# Minibinder design against a RelE/StbE family toxin

The target is the addiction module toxin, RelE/StbE family protein, from endosymbiont GvMRE of Glomus versiforme.

Target sequence: MYKVEWKDEALEGLAEIGLAGKKIKDRVETHLVKNPTGLGKPLKGDNFKGLWKYRCFDKYRVIYQVLKTRLIITVVEAGLRKDIYRKLGRKF

Starting binder sequence: MSIVEEFRKAVADANSDSSSVRALKELKKAIKEAKREKKNKEELEELVSIYWELLEKIEERRRRQ

Modelled complex:
């Protein structure tokens, strides 16, 4: 079972989306931890190497790292699908 | 009294829409400041949890109306 660590940016991202953020946090801590590489997809692009995305309740995304050797998921960002790349600092 | 304990009291005492709106506004400010300072991760987590409690209390009150 993976342990989940939350970066401050991810916690604020969950707060910004209200009660949906509470449900997302619970889903990550109870469901994603069982199979983080099967339930998520790796992000494309060399700048995002090592990052994964998890689709939650259709319109939300959780961005995380997986350290398989320590069984740690580190959530680096969370929020609406439409905002997630802007929050990661990527420009197009 | 800590800022977390102050907000727990404020949420417990938020029994009207106006007191709830006031508490919600102050709690949002406190969360942003806690993130900016990066001083205490536990404080940030506790403030976010209290924020969700207030939102739940507001929703429950509205269902009864």
């Amino acid at each position: 079972m993976y342990k989940v660590e939350w970066k401050d940016e991810a916690l604020e991202g969950l707060a910004e989306i209200g009660l949906a953020g509470k449900k997302i946090k619970d889903r990550v801590e109870t469901h994603l931890v069982k199979n983080p590489t099967g339930l998520g997809k790796p992000l494309k692009g060399d700048n995002f190497k090592g990052l994964w995305k998890y689709r939650c309740f259709d319109k939300y995304r959780v961005i995380y790292q997986v350290l398989k050797t320590r069984l740690i998921i580190t959530v680096v960002e969370a929020g609406l699908r439409k905002d997630i790349y802007r929050k990661l600092g990527r420009k197009f | 009294m800590s800022i977390v304990e102050e907000f727990r009291k404020a949420v417990a005492d938020a029994n009207s829409d106006s007191s709830s709106v006031r508490a919600l506004k102050e709690l949002k400010k406190a969360i942003k400041e806690a993130k900016r300072e990066k001083k205490n991760k536990e404080e940030l987590e506790e403030l976010v949890s209290i924020y969700w409690e207030l939102l739940e209390k507001i929703e429950e009150r509205r269902r009864r109306q």

All structures and outcomes here are computed by a structural model and have not been checked by experiment.

Variant 1. K35R, L55P and E56D give a large predicted loss against the starting design. In that design, binder Lys35 on helix 2 forms a salt bridge with target Glu12. On helix 3, Leu55 rests against target Gly18 and Leu19, and Glu56 pairs with target Lys22. The model cannot place the variant reliably. Proline tends to break helices and is a plausible cause, though all three changes disturb interface positions.

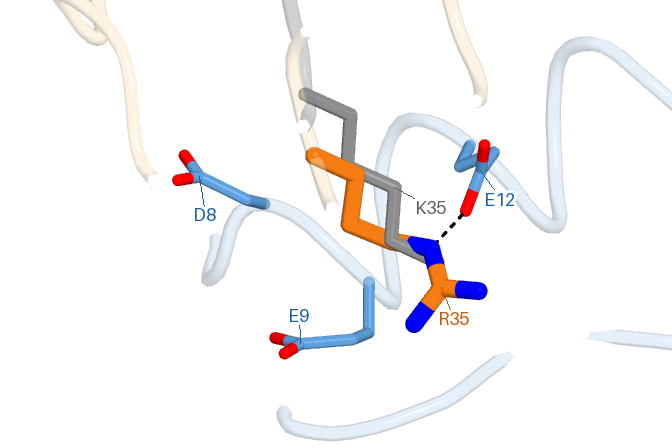
K35R beside target Asp8, Glu9 and Glu12, with the old side chain in gray, the new one in orange and target residues in blue. These views use one predicted model apiece and draw its polar contacts as dashes; the text counts only contacts that most of the models share.

Variant 2. With K41S and L44R, the binder scores below the starting design, which remains the current lead. Binder Lys41 hydrogen-bonds to the backbone of target Trp6, and Leu44 lies against target Asp8 and Leu11. The variant has no dependable placement. A long, charged arginine may be a poor substitute for leucine next to the target's hydrophobic Leu11.

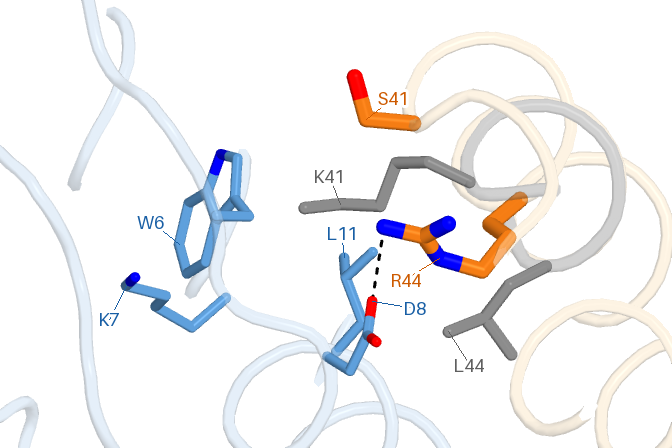
L44R and K41S near target Trp6, Lys7, Asp8 and Leu11.

Variant 3. S2T, L24E and E45R bring a large predicted gain, and the variant becomes the current lead. Binder positions 2 (in a loop) and 24 (on helix 2) make no lasting contact with the target before or after. Arg45 only grazes target Leu11, which Glu45 lay against, and binder Lys41 also loses its packing there. These contacts do not explain the gain. A positive charge at 45 may suit the nearby acidic target residues, but that change is not isolated.

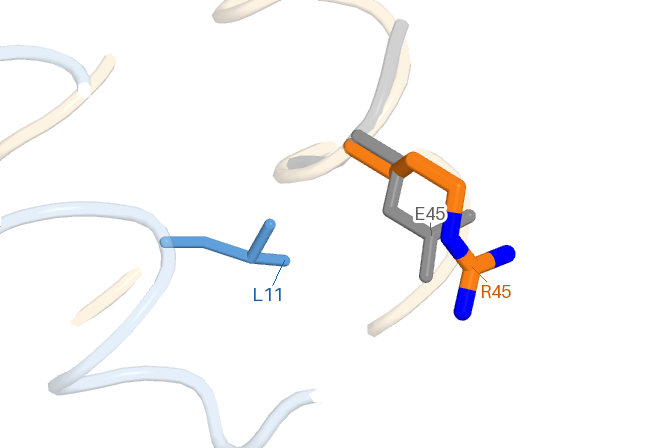
E45R next to target Leu11.

Variant 4. K32Q, Y51F and L55F make the binder much less likely to bind, by the model. Phe51 adds target Gly18 to the Ala15 contact of Tyr51, Phe55 additionally reaches target Lys22, and the light touch at binder position 32 moves from target Glu12 to Glu16. The binder shifts, gaining salt bridges to target Glu16 and Asp8 while its Leu44 leaves target Asp8 and Leu11. The new contacts bring no net benefit, for reasons that are unclear.

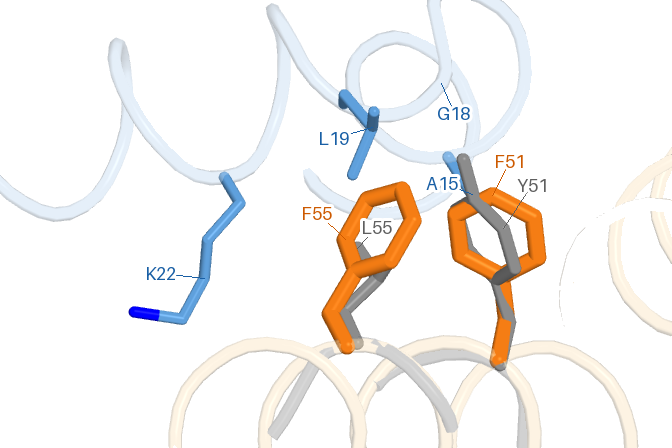
L55F and Y51F by target Ala15, Gly18, Leu19 and Lys22, with the old binder laid onto the new pose.

Variant 5. The combination K32D, K35H and L44R scores far below the current lead. Its position on the target is uncertain. Histidine is unlikely to keep binder Lys35's salt bridge to target Glu12, Asp32 puts a negative charge near that same glutamate, and arginine again replaces the leucine beside target Leu11. Any of these could contribute.

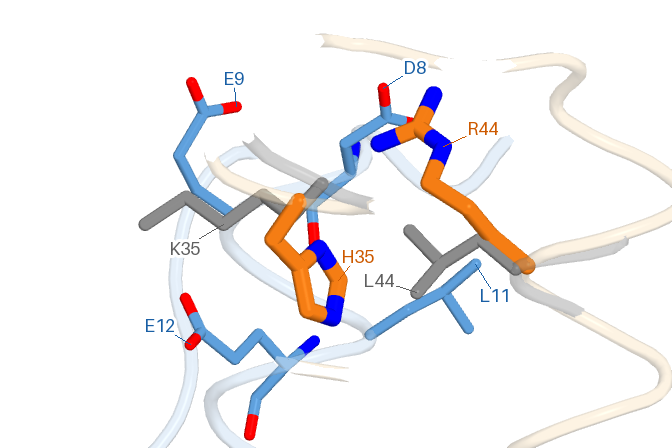
K35H and L44R near target Asp8, Glu9, Leu11 and Glu12, with the variant laid onto the earlier pose.

Variant 6. A predicted loss follows R45N, W52F and E56L. Binder Trp52 spans target Leu14, Leu19, Gly21, Lys22 and Lys25 and hydrogen-bonds to the Gly18 backbone. Phe52 adds Ala15 but gives up Leu19, Lys25 and that bond. Leu56 stays against target Leu19 and Lys22 without the salt bridge, while Asn45 meets target Leu11 and hydrogen-bonds to Lys25. The lost polar interactions or the lost charge at 45 may outweigh these additions.

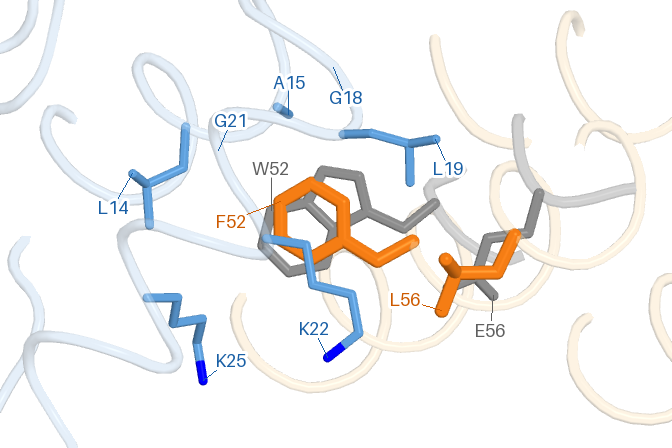
W52F and E56L among target Leu14, Ala15, Gly18, Leu19, Gly21, Lys22 and Lys25.

Variant 7. K41S, L44I and E56I leave the prediction about level, and the current lead stays. Binder Ser41 hydrogen-bonds to target Asp8, Ile44 keeps the leucine's contacts with target Asp8 and Leu11, and Ile56 remains against target Leu19 and Lys22. The salt bridge at 56 thus appears dispensable in this combination. Since K41S is tolerated here, L44R is the likelier problem in variant 2.

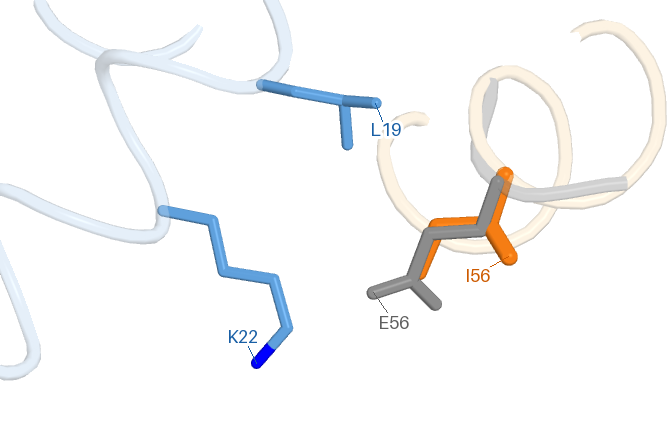
E56I alongside target Leu19 and Lys22.

Variant 8. For I31M, K35R and Y51R, the model predicts a large loss. In the current lead, binder Ile31 brushes target Glu12 and Ala15, Lys35 pairs with Glu12, and Tyr51 covers Ala15. No clear binding arrangement emerges for the variant. Arg51 may be too polar for the small alanine surface, and Arg35 keeps lysine's charge but alters its shape.

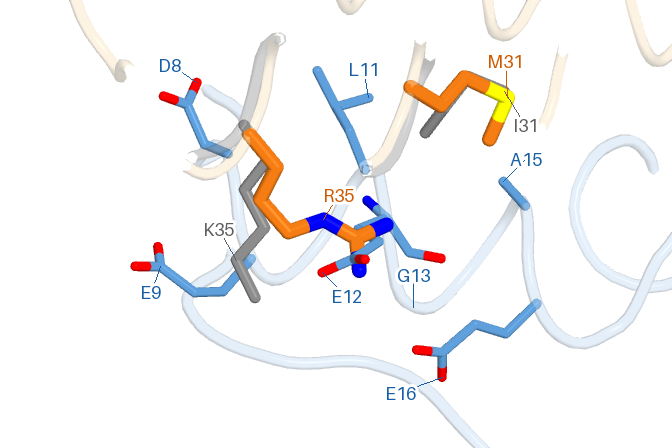
K35R and I31M near target Asp8, Glu9, Glu12, Ala15 and Glu16, with the variant laid onto the earlier pose.

Variant 9. K32H, K35N and L55I put the binder far below the current lead. The model finds no settled way to dock it. Binder Asn35 cannot form a salt bridge with target Glu12, and His32 largely removes a neighboring positive charge. Isoleucine branches closer to the backbone than Leu55 does and may fit less well over target Gly18 and Leu19.

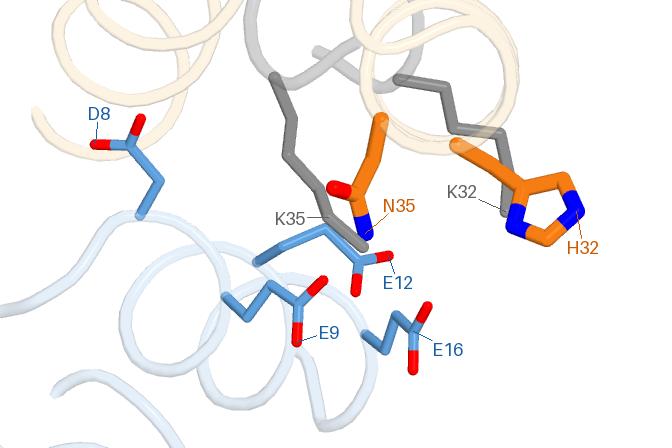
K35N and K32H facing target Asp8, Glu9, Glu12 and Glu16.

Variant 10. Carrying K35Y, L44H and Y51L, the binder is much less likely to bind, by the model. Its placement is again unresolved. Tyr35 removes the charge that pairs with target Glu12, His44 brings a polar ring to the position beside target Leu11, and Leu51 reshapes the surface over target Ala15. Their separate effects are unknown.

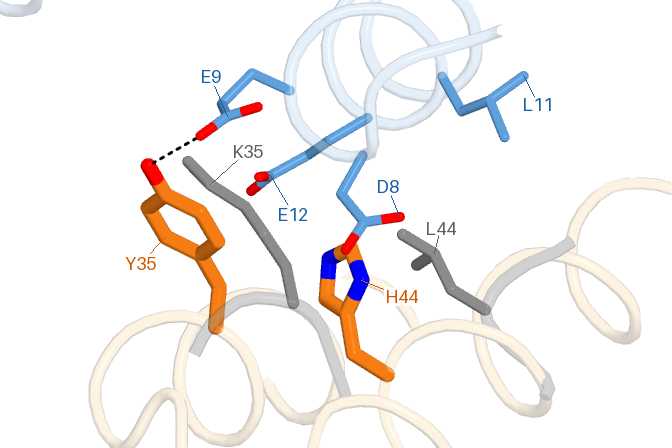
K35Y and L44H near target Asp8, Glu9, Leu11 and Glu12.

Variant 11. K32R and E56Q produce a large predicted loss. Binder Lys32 only skims target Glu12, while Glu56 pairs with target Lys22. The variant cannot be positioned with confidence. Gln56 removes the charge for that salt bridge, but so does Ile56 in variant 7 without a net penalty, so the old contacts do not account for the drop.

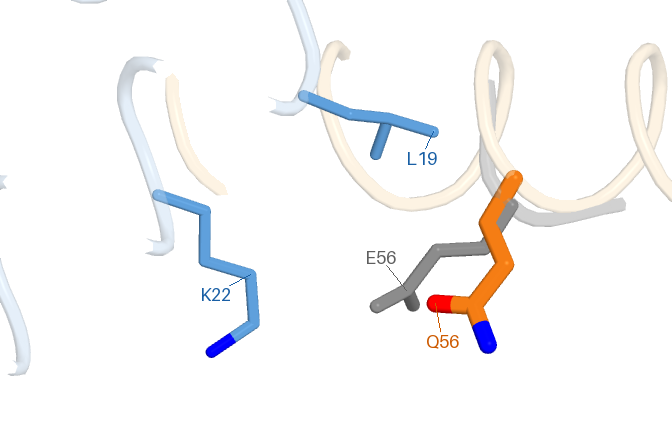
E56Q beside target Leu19 and Lys22.

Variant 12. W52F and E59M score above the current lead, and this variant replaces it. Binder Glu59 has no persistent target contact, whereas Met59 lies against target Leu19, Lys22 and Lys23. Phe52 loses the Gly18 hydrogen bond and sits among target Leu11, Leu14, Ala15, Lys22 and Lys25. The binder shifts, bringing its Lys28 and Lys35 to target Glu16 and taking Leu44 off Asp8 and Leu11. Methionine may help by covering leucine and the hydrocarbon stems of the lysines. W52F also appears in a loss in variant 6, so its value may depend on context.

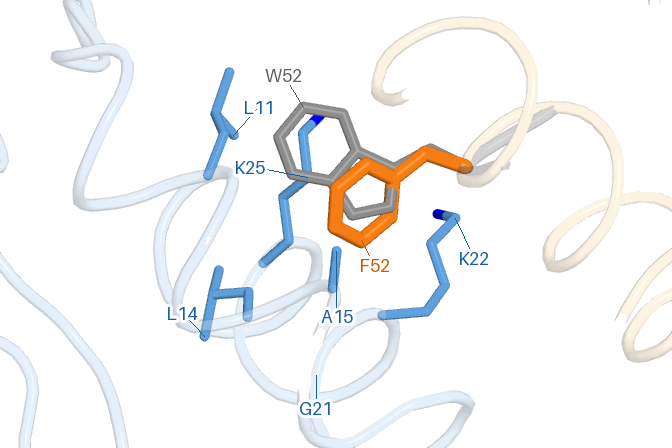
W52F among target Leu11, Leu14, Ala15, Gly21, Lys22 and Lys25, with the old binder laid onto the new pose.

Variant 13. F52N, L55A and I58R result in a large predicted loss. Binder Phe52 occupies the middle of the interface, and Leu55 and Ile58 both touch target Leu19. The changes make these side chains polar, small and charged, respectively. Stripping away so much hydrophobic surface probably explains why the model no longer settles on a pose.

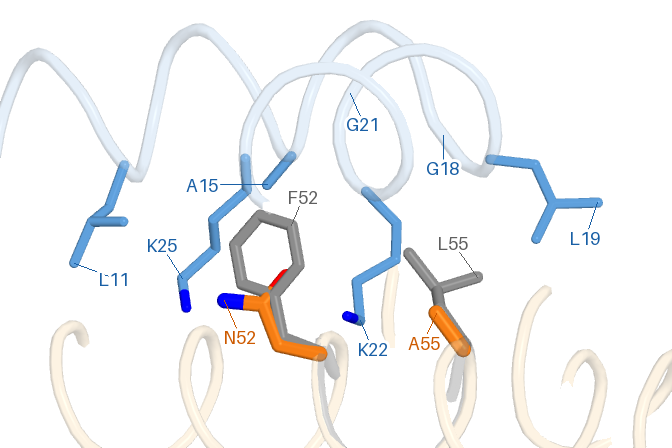
F52N and L55A near target Leu11, Ala15, Gly18, Leu19, Lys22 and Lys25, with the variant laid onto the earlier pose.

Variant 14. With K28V, L55V and E56Y, the design falls far below the current lead. Binder Val28 loses lysine's hydrogen bond to the target Glu16 backbone, and the shorter Val55 no longer reaches target Gly18. Tyr56 still touches target Lys22 but forms no salt bridge. Removing Glu56 relieves a like-charge approach to target Asp26, apparently too little to offset the losses.

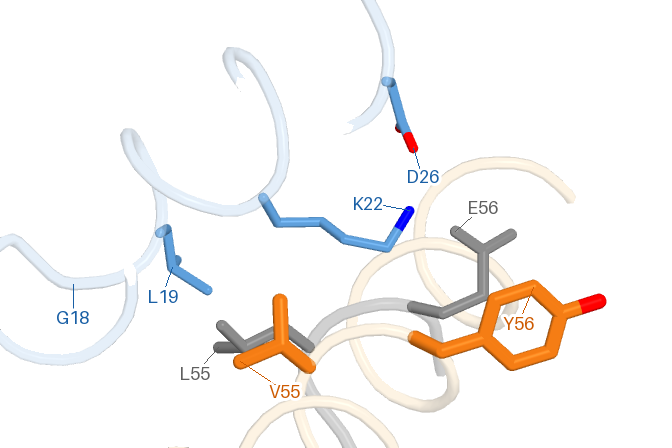
L55V and E56Y by target Gly18, Leu19, Lys22 and Asp26.

Variant 15. R45A, Y51Q and L55Q leave the binder much less likely to bind, by the model. Ala45 gives up the salt bridge that Arg45 makes with target Asp8 in the current lead. Gln51 and Gln55 hydrogen-bond to the target backbone at Ala15 and Gly18, respectively, while binder Lys28 loses its bond to Glu16. The new bonds may not repay the lost ion pair and the cost of burying polar groups.

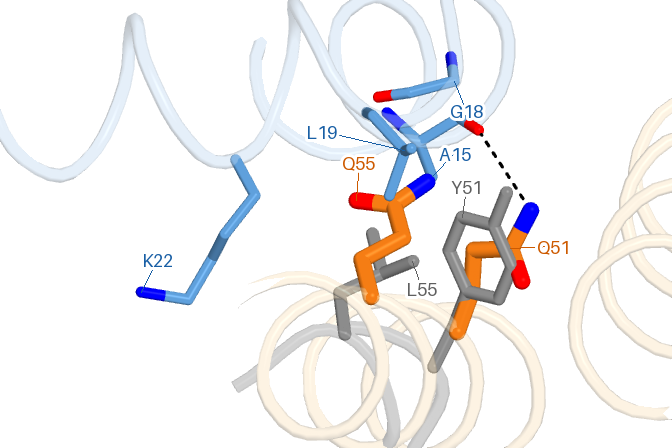
L55Q and Y51Q against target Ala15, Gly18, Leu19 and Lys22.

Variant 16. The model predicts a large loss for K28L, E56Q and I58R. Binder Leu28 trades the hydrogen bond to target Glu16 for contact with Ala15, Gln56 only grazes target Leu19 and Lys22, and Arg58 loses isoleucine's contact with Leu19. The binder shifts, returning its Leu44 to target Asp8 and Leu11 and breaking the Lys35 and Arg45 salt bridges to target Glu16 and Asp8. Contacts appear to weaken at both ends of the site.

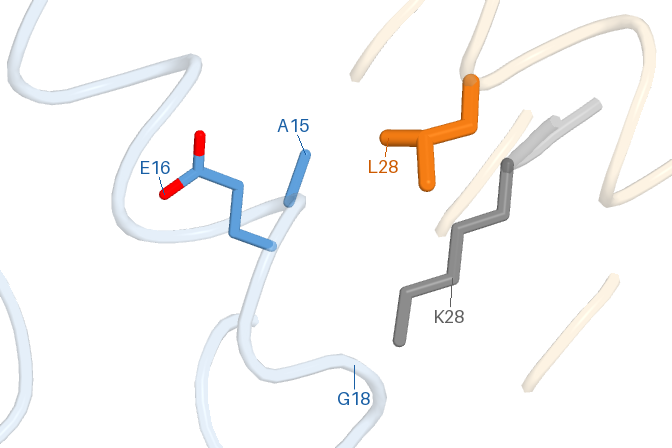
K28L near target Ala15, Glu16 and Gly18.

Variant 17. K32R, E46Q and Y51V yield a predicted gain and are carried forward. Binder Lys32 has no regular target contact, but Arg32 forms a salt bridge with target Glu16 as Lys35 loses its own. Val51 keeps target Ala15 and releases Gly18, binder Val48 gains target Glu12, and position 46 stays out of contact. No single change can be credited. K32R is also part of the loss in variant 11, so any benefit may depend on the shifted pose or the accompanying changes.

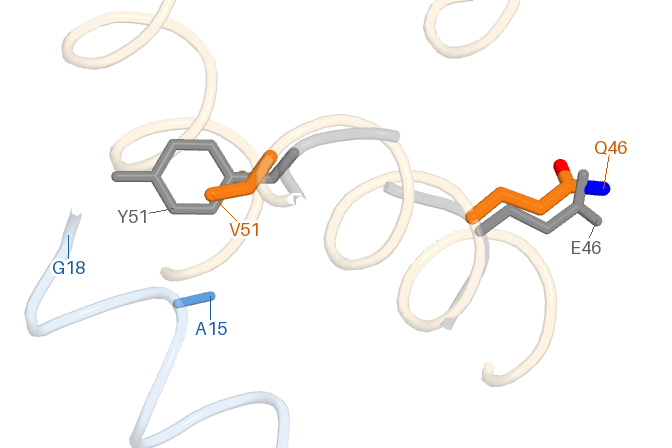
Y51V and E46Q, shown with target Ala15 and Gly18.

Variant 17 is the best design overall and scores far above the start, with a confidently modelled interface. It carries S2T, L24E, K32R, E45R, E46Q, Y51V, W52F and E59M.

Final binder sequence: MTIVEEFRKAVADANSDSSSVRAEKELKKAIREAKREKKNKEELRQLVSIVFELLEKIMERRRRQ

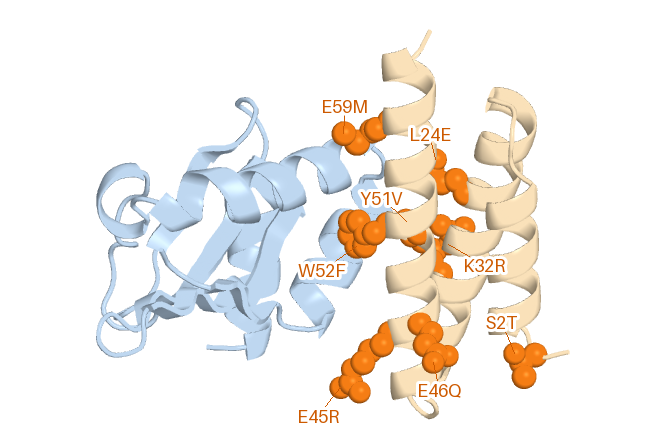
The whole final complex, with the target in pale blue, the binder in pale orange and side chains that differ from the start as orange spheres.

Against this target, the predictions favor a hydrophobic face on binder helix 3. Val48, Val51 and Phe52 together cover target Leu11, Leu14 and Ala15, while Leu55 and Met59 meet target Leu19 and Lys22. Position 52 suits an aromatic ring, and position 44 tolerates leucine or isoleucine.

They also favor long, positively charged side chains facing the target's acidic residues: binder Arg45 at Asp8, Lys35 at Glu12, and Lys28 and Arg32 at Glu16. Binder Glu56 pairs with target Lys22, although isoleucine is tolerated there in one combination.

The predictions argue against replacing binder Lys35 or Leu55, since every variant that does so shows a large loss, even with similar side chains. They also disfavor removing Lys28, putting proline in helix 3, and placing polar or charged residues at 44, 51, 52 or 58. Every variant combines changes, so these preferences are inferences from patterns across the series.